The target is the stress responsive A/B barrel domain protein from Acidithrix.

Target sequence: MLRHMVIFKFKEDTDPKAIDLLADELSKFYTGYVGFTKAIRGKDLKLRQGNGDLGICVDFESEQEFRAYADDKDHLELIKNYVAPIIESRAAVQIEI

Starting minibinder sequence: SEKEEELLAKMNRSTNAHFQNLIDQAPPIDYKIARKAFYKLGLRWYREMGIGDSEEEFDKLFRRFEKQLKKDFKKFQKRAAKAAKERAKKANQ

This is the structural model for those sequences.
């Protein structure tokens, strides 16, 4: 099984409405997509300095299921329209579990 | 066929995982959205497993899955409504 983890950090003066809009669109995407065994997302709790702003953890049965998710048209449109305009940095890792 | 039964079983397991994820994060969803998502997944698996290539043939198999999906969706709606009430109670405490 494959665990995909992503940490987003947004541009410092990003409009909070744009962040809320991304959160809503992310929820819509995950409600309309199947092919993962677990999906969790959440805003950073600000417990430490240097943290990112949004965390995503998605589990897939296989690398093939991850690749289908990564290449999904709706997923790519969400990134283009709602993430790319406000993103400062993205860190990601895929690990075996 | 044996592969078709394997696909149906695989899709039914995905139903359980999907609806459990939605209950935990509680966005509203209508049946058409769920149906579209499972159709897309099922057709991809149908092709990847080598069962067939035709949407027309897959549609027949999908209708068998859809009978169970409708039941599972209704059960999910009841559970999601209960969970939303519980979250609203905690937020007011």
């Amino acid at each position: 099984m494959l665990r995909h983890m992503v940490i987003f950090k947004f541009k410092e003066d990003t409009d909070p409405k744009a962040i809320d809009l991304l959160a809503d669109e992310l929820s819509k995407f995950y409600t309309g997509y199947v092919g993962f065994t677990k999906a969790i997302r959440g805003k950073d709790l600000k417990l430490r300095q240097g943290n990112g702003d949004l965390g995503i953890c998605v589990d897939f049965e296989s690398e093939q299921e991850f690749r289908a998710y990564a290449d999904d048209k709706d997923h790519l449109e969400l990134i283009k329209n709602y993430v790319a305009p406000i993103i400062e940095s993205r860190a990601a890792v895929q690990i075996e579990i | 066929s044996e592969k078709e039964e394997e696909l149906l079983a695989k899709m039914n397991r995905s139903t359980n995982a999907h609806f459990q994820n939605l209950i935990d994060q509680a966005p509203p969803i209508d049946y058409k959205i769920a149906r579209k998502a499972f159709y897309k997944l099922g057709l991809r698996w149908y092709r990847e497993m080598g069962i067939g290539d035709s949407e027309e043939e897959f549609d027949k198999l999908f209708r068998r899955f859809e009978k169970q999906l409708k039941k599972d969706f209704k059960k999910f709606q009841k559970r999601a409504a209960k969970a939303a009430k519980e979250r609203a109670k905690k937020a007011n405490q």

Nothing here is measured: all structures and outcomes are computed predictions.

Problem: Round 1 swaps N21R and Q25R into the binder's first helix. N21 rests against target K38, Q25 meets target I40 and hydrogen-bonds to R41, and both bond to the backbone of target A39. With only these differences, does predicted binding stay the same?

Solution: Yes, roughly, and the starting design remains the incumbent, the best so far. R21 bonds to the backbone of target F36 and T37 instead, while R25 sits near the like charge of target R41. Gains and losses may cancel.

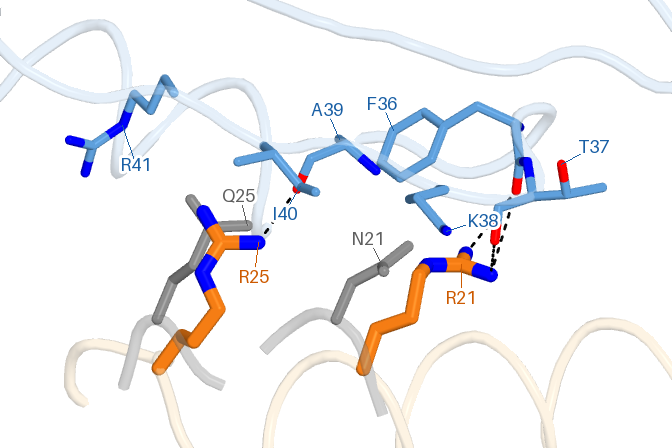
N21R and Q25R beside target F36 to R41, with old side chains gray, new ones orange and target residues blue. Dashes in these pictures mark polar contacts in a single prediction; the text follows the consensus of the predictions, so the two can differ.

Problem: Binder R44, in the second helix, forms a salt bridge with target E65 and leans on A68. How does R44A fare against the incumbent?

Solution: It fares far worse in the prediction and is dropped. No reliable bound arrangement emerges, probably because alanine has neither the reach nor the charge to engage this acidic patch.

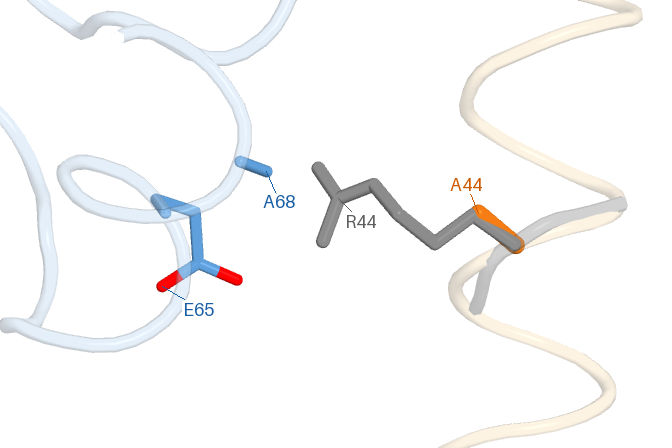
R44A with target E65 and A68.

Problem: Binder loop residue I29 touches target T31, and W45 in the second helix lies against target E65 and hydrogen-bonds to it. If only improvements are worth keeping, does I29Q with W45N qualify?

Solution: It doesn't; predicted binding goes down, and the binder cannot be placed with confidence. Losing the broad indole ring is a plausible cause, though either swap could be responsible.

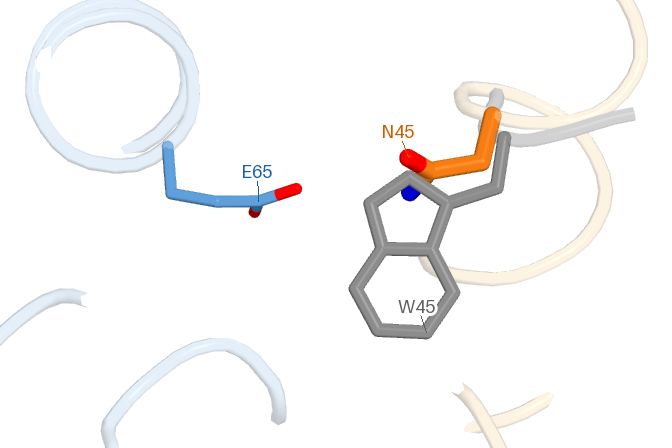
W45N with target E65.

Problem: In the binder's second helix, A37 sits against target G32, and E48 hydrogen-bonds to target Q64 near the like-charged E65. Does A37L with E48D improve or worsen binding?

Solution: It greatly worsens predicted binding, leaving no trustworthy pose, and is discarded. Leucine may be too bulky so near the target's backbone, but the shorter acid could also contribute.

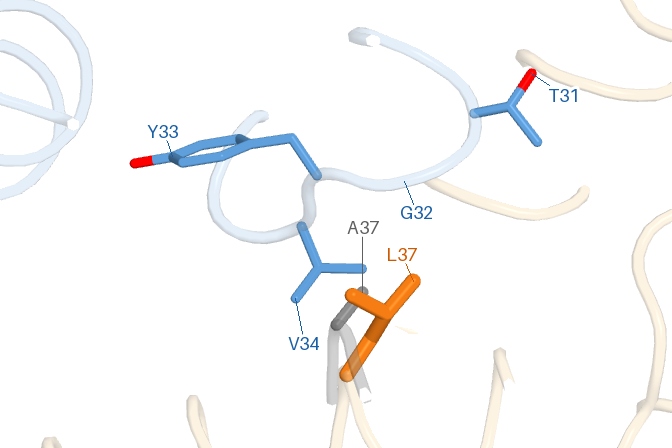
A37L with target T31 to V34.

Problem: Round 5 combines P27I and F38N. Binder P27, in the loop, grazes target S27 and T31, while F38, in the second helix, rests on target V34. How does this variant bind compared with the incumbent?

Solution: It is predicted to bind more tightly and becomes the incumbent. I27 only brushes target T31, and N38 target V34. Elsewhere, binder K10 gains salt bridges to target E61 and E65 and a hydrogen bond to Q64, while binder H18 and N21 lose some contacts. The binder may settle differently, and neither swap can be credited alone.

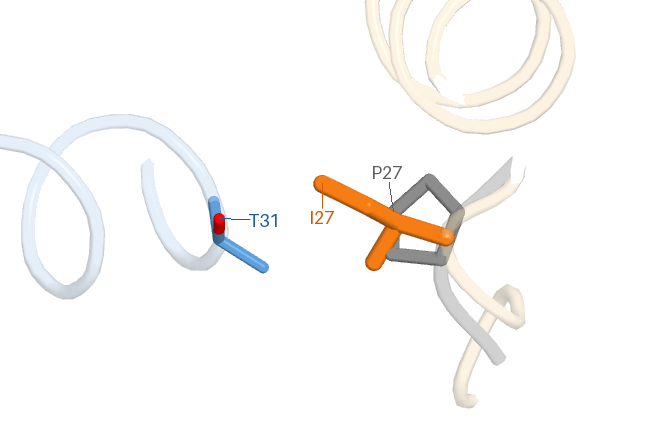
P27I near target T31, with the old binder laid onto the new pose.

Problem: Binder A37 now touches target V34, and K40, a helical turn away, forms salt bridges with target D72 and D74. What do A37L and K40E together do to the bound state?

Solution: The modelled bound state is strongly destabilised, with no dependable pose, so the incumbent stays. Glutamate facing two aspartates should be repelled, and leucine may again crowd the interface.

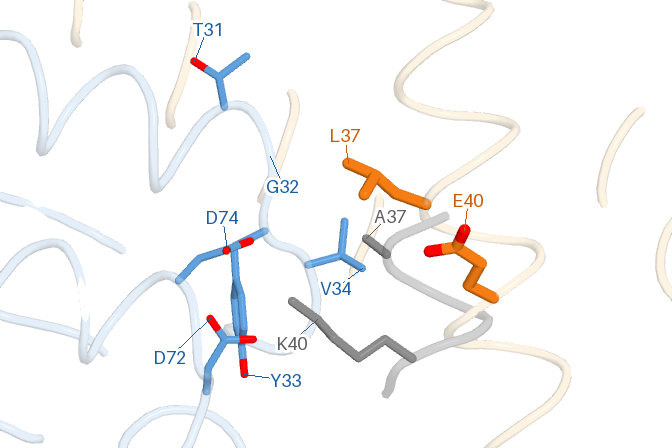
A37L and K40E with target T31 to V34, D72 and D74.

Problem: Binder L22, in the first helix, contacts target T31, and binder E48 now only skims target Q64. If L22F and E48D are the only differences, does predicted binding stay the same?

Solution: No, it decreases, and neither swap is kept. F22 spreads across target Y30, T31 and F36, and D48 stays marginal, but binder K10 loses its links to target E61 and Q64. The larger ring may shift the helix at a cost further along.

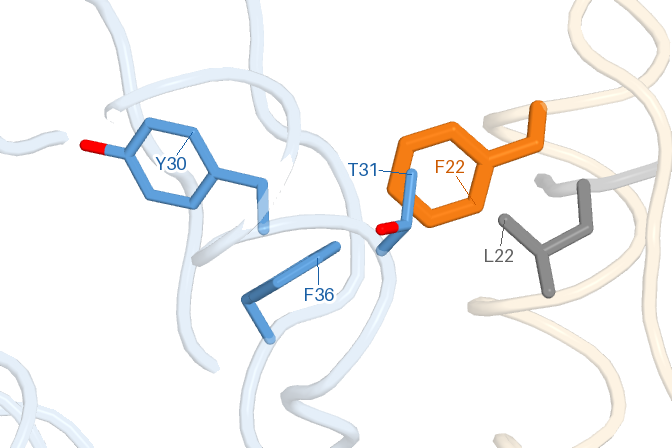
L22F with target Y30, T31 and F36.

Problem: Binder R13, in the first helix, makes a salt bridge with target E61. How does R13P fare against the incumbent?

Solution: It is predicted to fare far worse and is set aside, its placement on the target uncertain. Besides removing the charge, proline lacks a backbone hydrogen-bond donor and probably disrupts the helix.

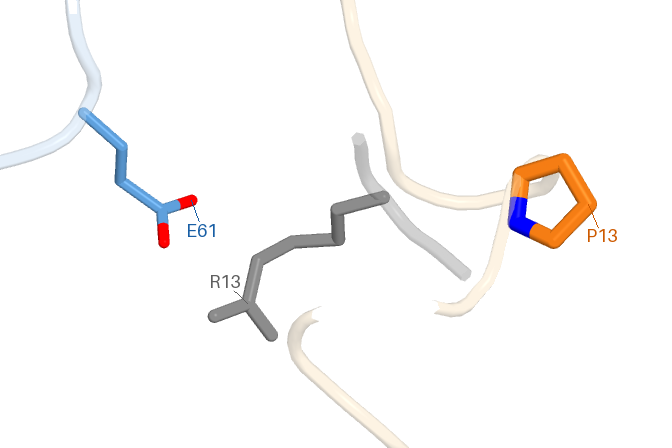
R13P near target E61, with the variant laid onto the earlier design's pose.

Problem: Round 9 tries A37F alone, replacing the binder methyl group that meets target V34. Does it qualify as an improvement?

Solution: It doesn't; predicted binding falls steeply, and no convincing complex forms. This isolates position 37 and, together with both leucine variants, suggests there is room only for a small side chain.

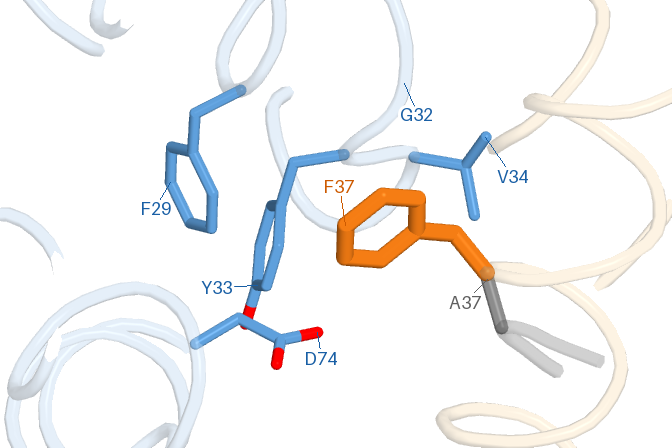
A37F with target F29, G32, Y33, V34 and D74.

Problem: In the binder's first helix, K10 pairs with target E61 and E65 and hydrogen-bonds to Q64, while L22 lies on target T31. Does K10L with L22H improve or worsen binding?

Solution: It worsens computed binding, and the incumbent holds. L10 merely grazes target Q64, while H22 stays on target T31 and bonds to its backbone. That bond and a new one from binder S14 to target E65 may not repay the lost salt bridges.

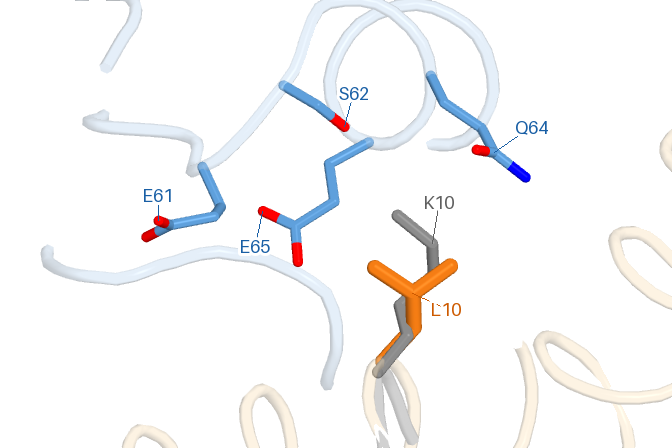
K10L with target E61, S62, Q64 and E65.

Problem: Round 11 pairs L22M with R44N. Binder L22 touches target T31, and binder R44 now lies along target A68 and forms a salt bridge with D71. How does the variant bind compared with the incumbent?

Solution: It is expected to bind more weakly and is dropped. M22 keeps its contact, but N44 scarcely reaches target A68, and the salt bridge is gone. As with R44A, the likely cost is losing a long, positive side chain, although L22M may share the blame.

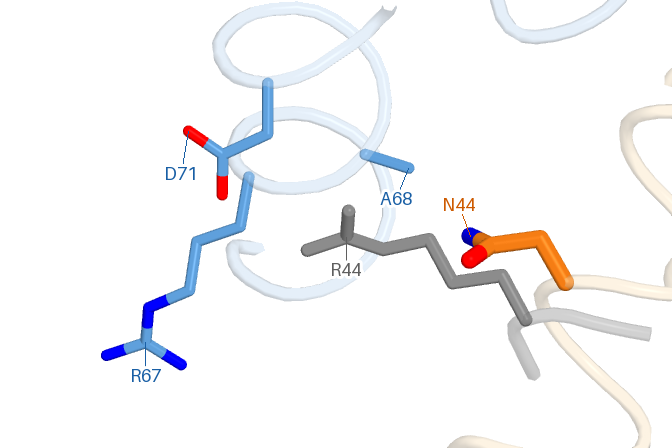
R44N with target R67, A68 and D71.

Problem: Binder I33, early in the second helix, rests against target G32. How does I33Q affect the bound state?

Solution: The predicted bound state is essentially unaltered, and the swap is not carried forward. Q33 touches the same glycine, suggesting this spot does not demand a hydrophobic residue.

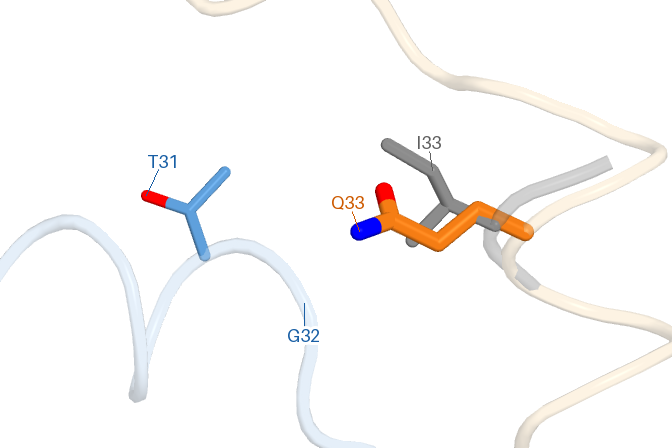
I33Q with target T31 and G32.

Problem: Binder S14, in the first helix, lightly brushes target V34 and G35, and binder I29 now has no steady partner. With S14A and I29V as the only differences, does predicted binding stay the same?

Solution: No, it increases, making this the incumbent. A14 hardly meets target V34, and V29 finds no lasting contact. Binder H18 regains its hold on target T31 and binder N21 on target K38, while K10 loses its salt bridges. Alanine may steady the helix, but the contacts do not clearly explain the gain or separate the swaps.

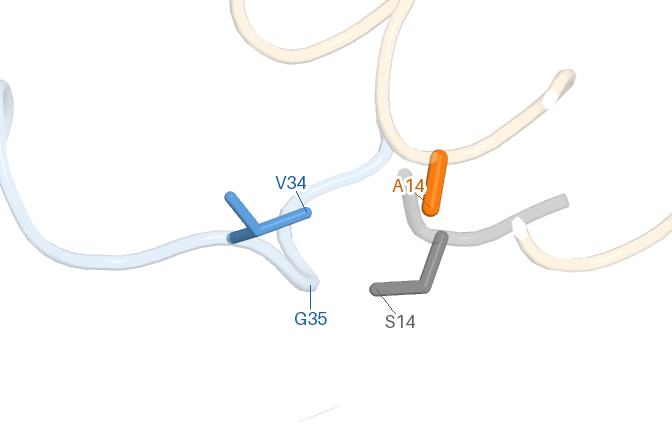
S14A with target V34 and G35.

Problem: In this incumbent, binder R13 has no consistent contact with the target. How does R13N fare?

Solution: It fares about equally in the prediction, so R13 stays. N13 also lacks a steady partner. This suggests the earlier proline harmed mainly the helix, though that swap also removed a salt bridge that is absent here.

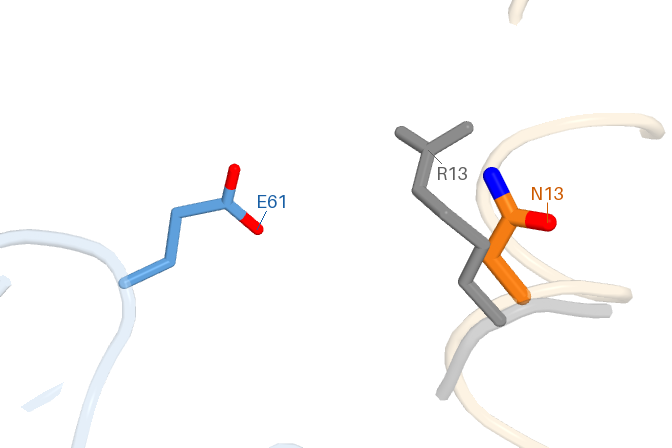
R13N with target E61.

Problem: Binder K10 now makes only glancing contact with target E61. Does K10V qualify as an improvement?

Solution: It doesn't; predicted binding drops sharply. V10 has no stable contact, binder A17 comes off target T37, and binder L22 and Q25 leave target Y30. So slight a lysine contact hardly explains the loss; perhaps its charge helps orient the helix toward the acidic patch, which would also fit the K10L variant.

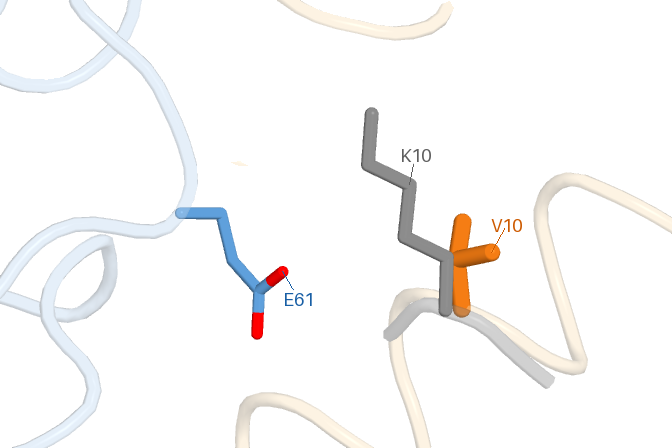
K10V with target E61.

Problem: Binder Q25 lies against target Y30 and I40 and hydrogen-bonds to target R41 and the A39 backbone. Does Q25M improve or worsen binding?

Solution: It greatly improves predicted binding and joins the incumbent. M25 gives up the hydrogen bonds and nestles against target Y30, A39 and I40. This largely nonpolar patch seems to prefer a flexible hydrophobic chain to an amide that must shed water.

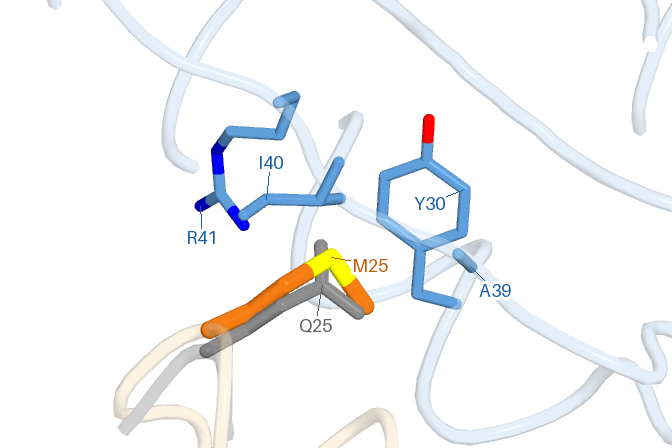
Q25M with target Y30, A39, I40 and R41.

Problem: Round 17 makes M25R and I27L. Binder M25 covers target Y30, A39 and I40, and binder I27 now rests on target S27 and Y30. How does the variant bind compared with the incumbent?

Solution: It is predicted to bind far more weakly and is discarded. R25 only skirts target A39, I40 and R41, and L27 keeps target S27 but loses Y30. Uncovering the nonpolar patch is the likely cost. Arginine may have mattered less in round 1 because there was no methionine to lose.

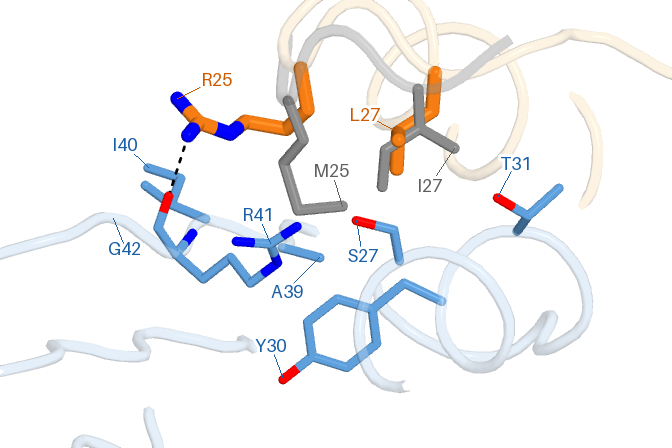
M25R and I27L with target S27, Y30, T31 and A39 to G42.

Problem: In the binder's first helix, N21 bonds to the backbone of target F36 and A39 and touches K38, while D24 forms a salt bridge with that same lysine. What do N21Y and D24H do to the bound state?

Solution: The computed bound state is strongly destabilised, and the incumbent stands. Y21 contacts target Y30, F36, A39 and I40 without the backbone bonds, H24 has no steady partner, and binder L22 and M25 lose target Y30. The tyrosine may displace its neighbours, and the lost salt bridge may add to the damage.

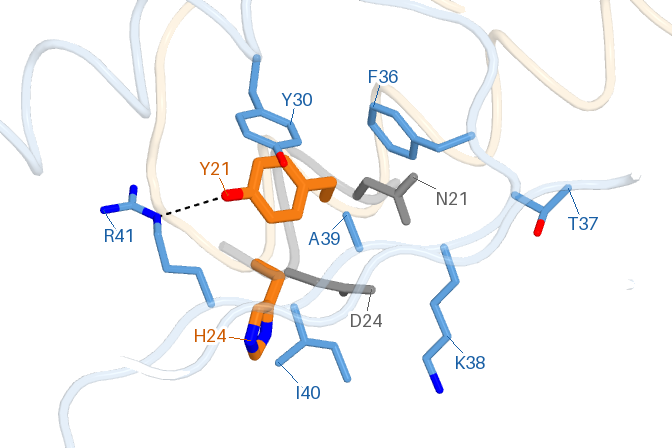
N21Y and D24H with target Y30 and F36 to R41.

The best design overall carries S14A, Q25M, P27I, I29V and F38N. It is predicted to bind far better than the start, with a confidently modelled interface.

Final sequence: SEKEEELLAKMNRATNAHFQNLIDMAIPVDYKIARKANYKLGLRWYREMGIGDSEEEFDKLFRRFEKQLKKDFKKFQKRAAKAAKERAKKANQ

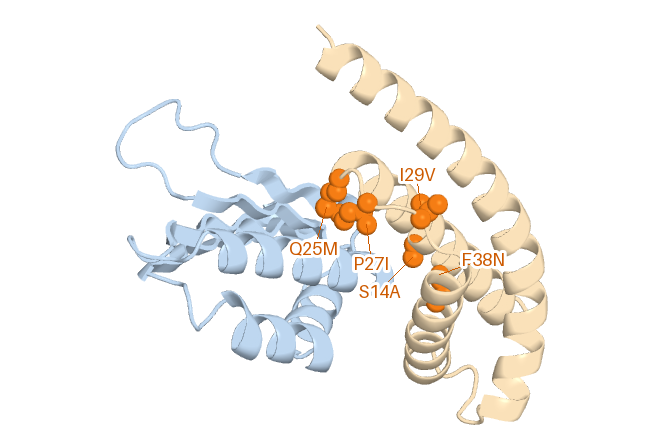
The whole final complex, with the target pale blue, the binder pale orange and side chains that differ from the start as orange spheres.

The predictions favor hydrophobic cover for target Y30, A39 and I40, above all by methionine at binder position 25, with L22 and I27 alongside on Y30. Binder H18 and N21 supply hydrogen bonds to the target's backbone, and D24 pairs with target K38. On the second helix, they favor a small residue at 37 against target G32 and V34, and a long, positive one at 44 facing target E65 or D71. Binder K40 near target D72 and W45 on target E65 also look worth keeping, though that evidence comes from paired swaps. Lysine is favored at binder position 10 despite its faint contact, while 33 tolerates glutamine and 13 asparagine.

They disfavor bulk at binder position 37, proline at 13, short neutral residues at 44 and valine at 10. Less certainly, since these swaps come in pairs, they also disfavor an acid at 40, tyrosine at 21, replacing L22, and trading M25 for arginine.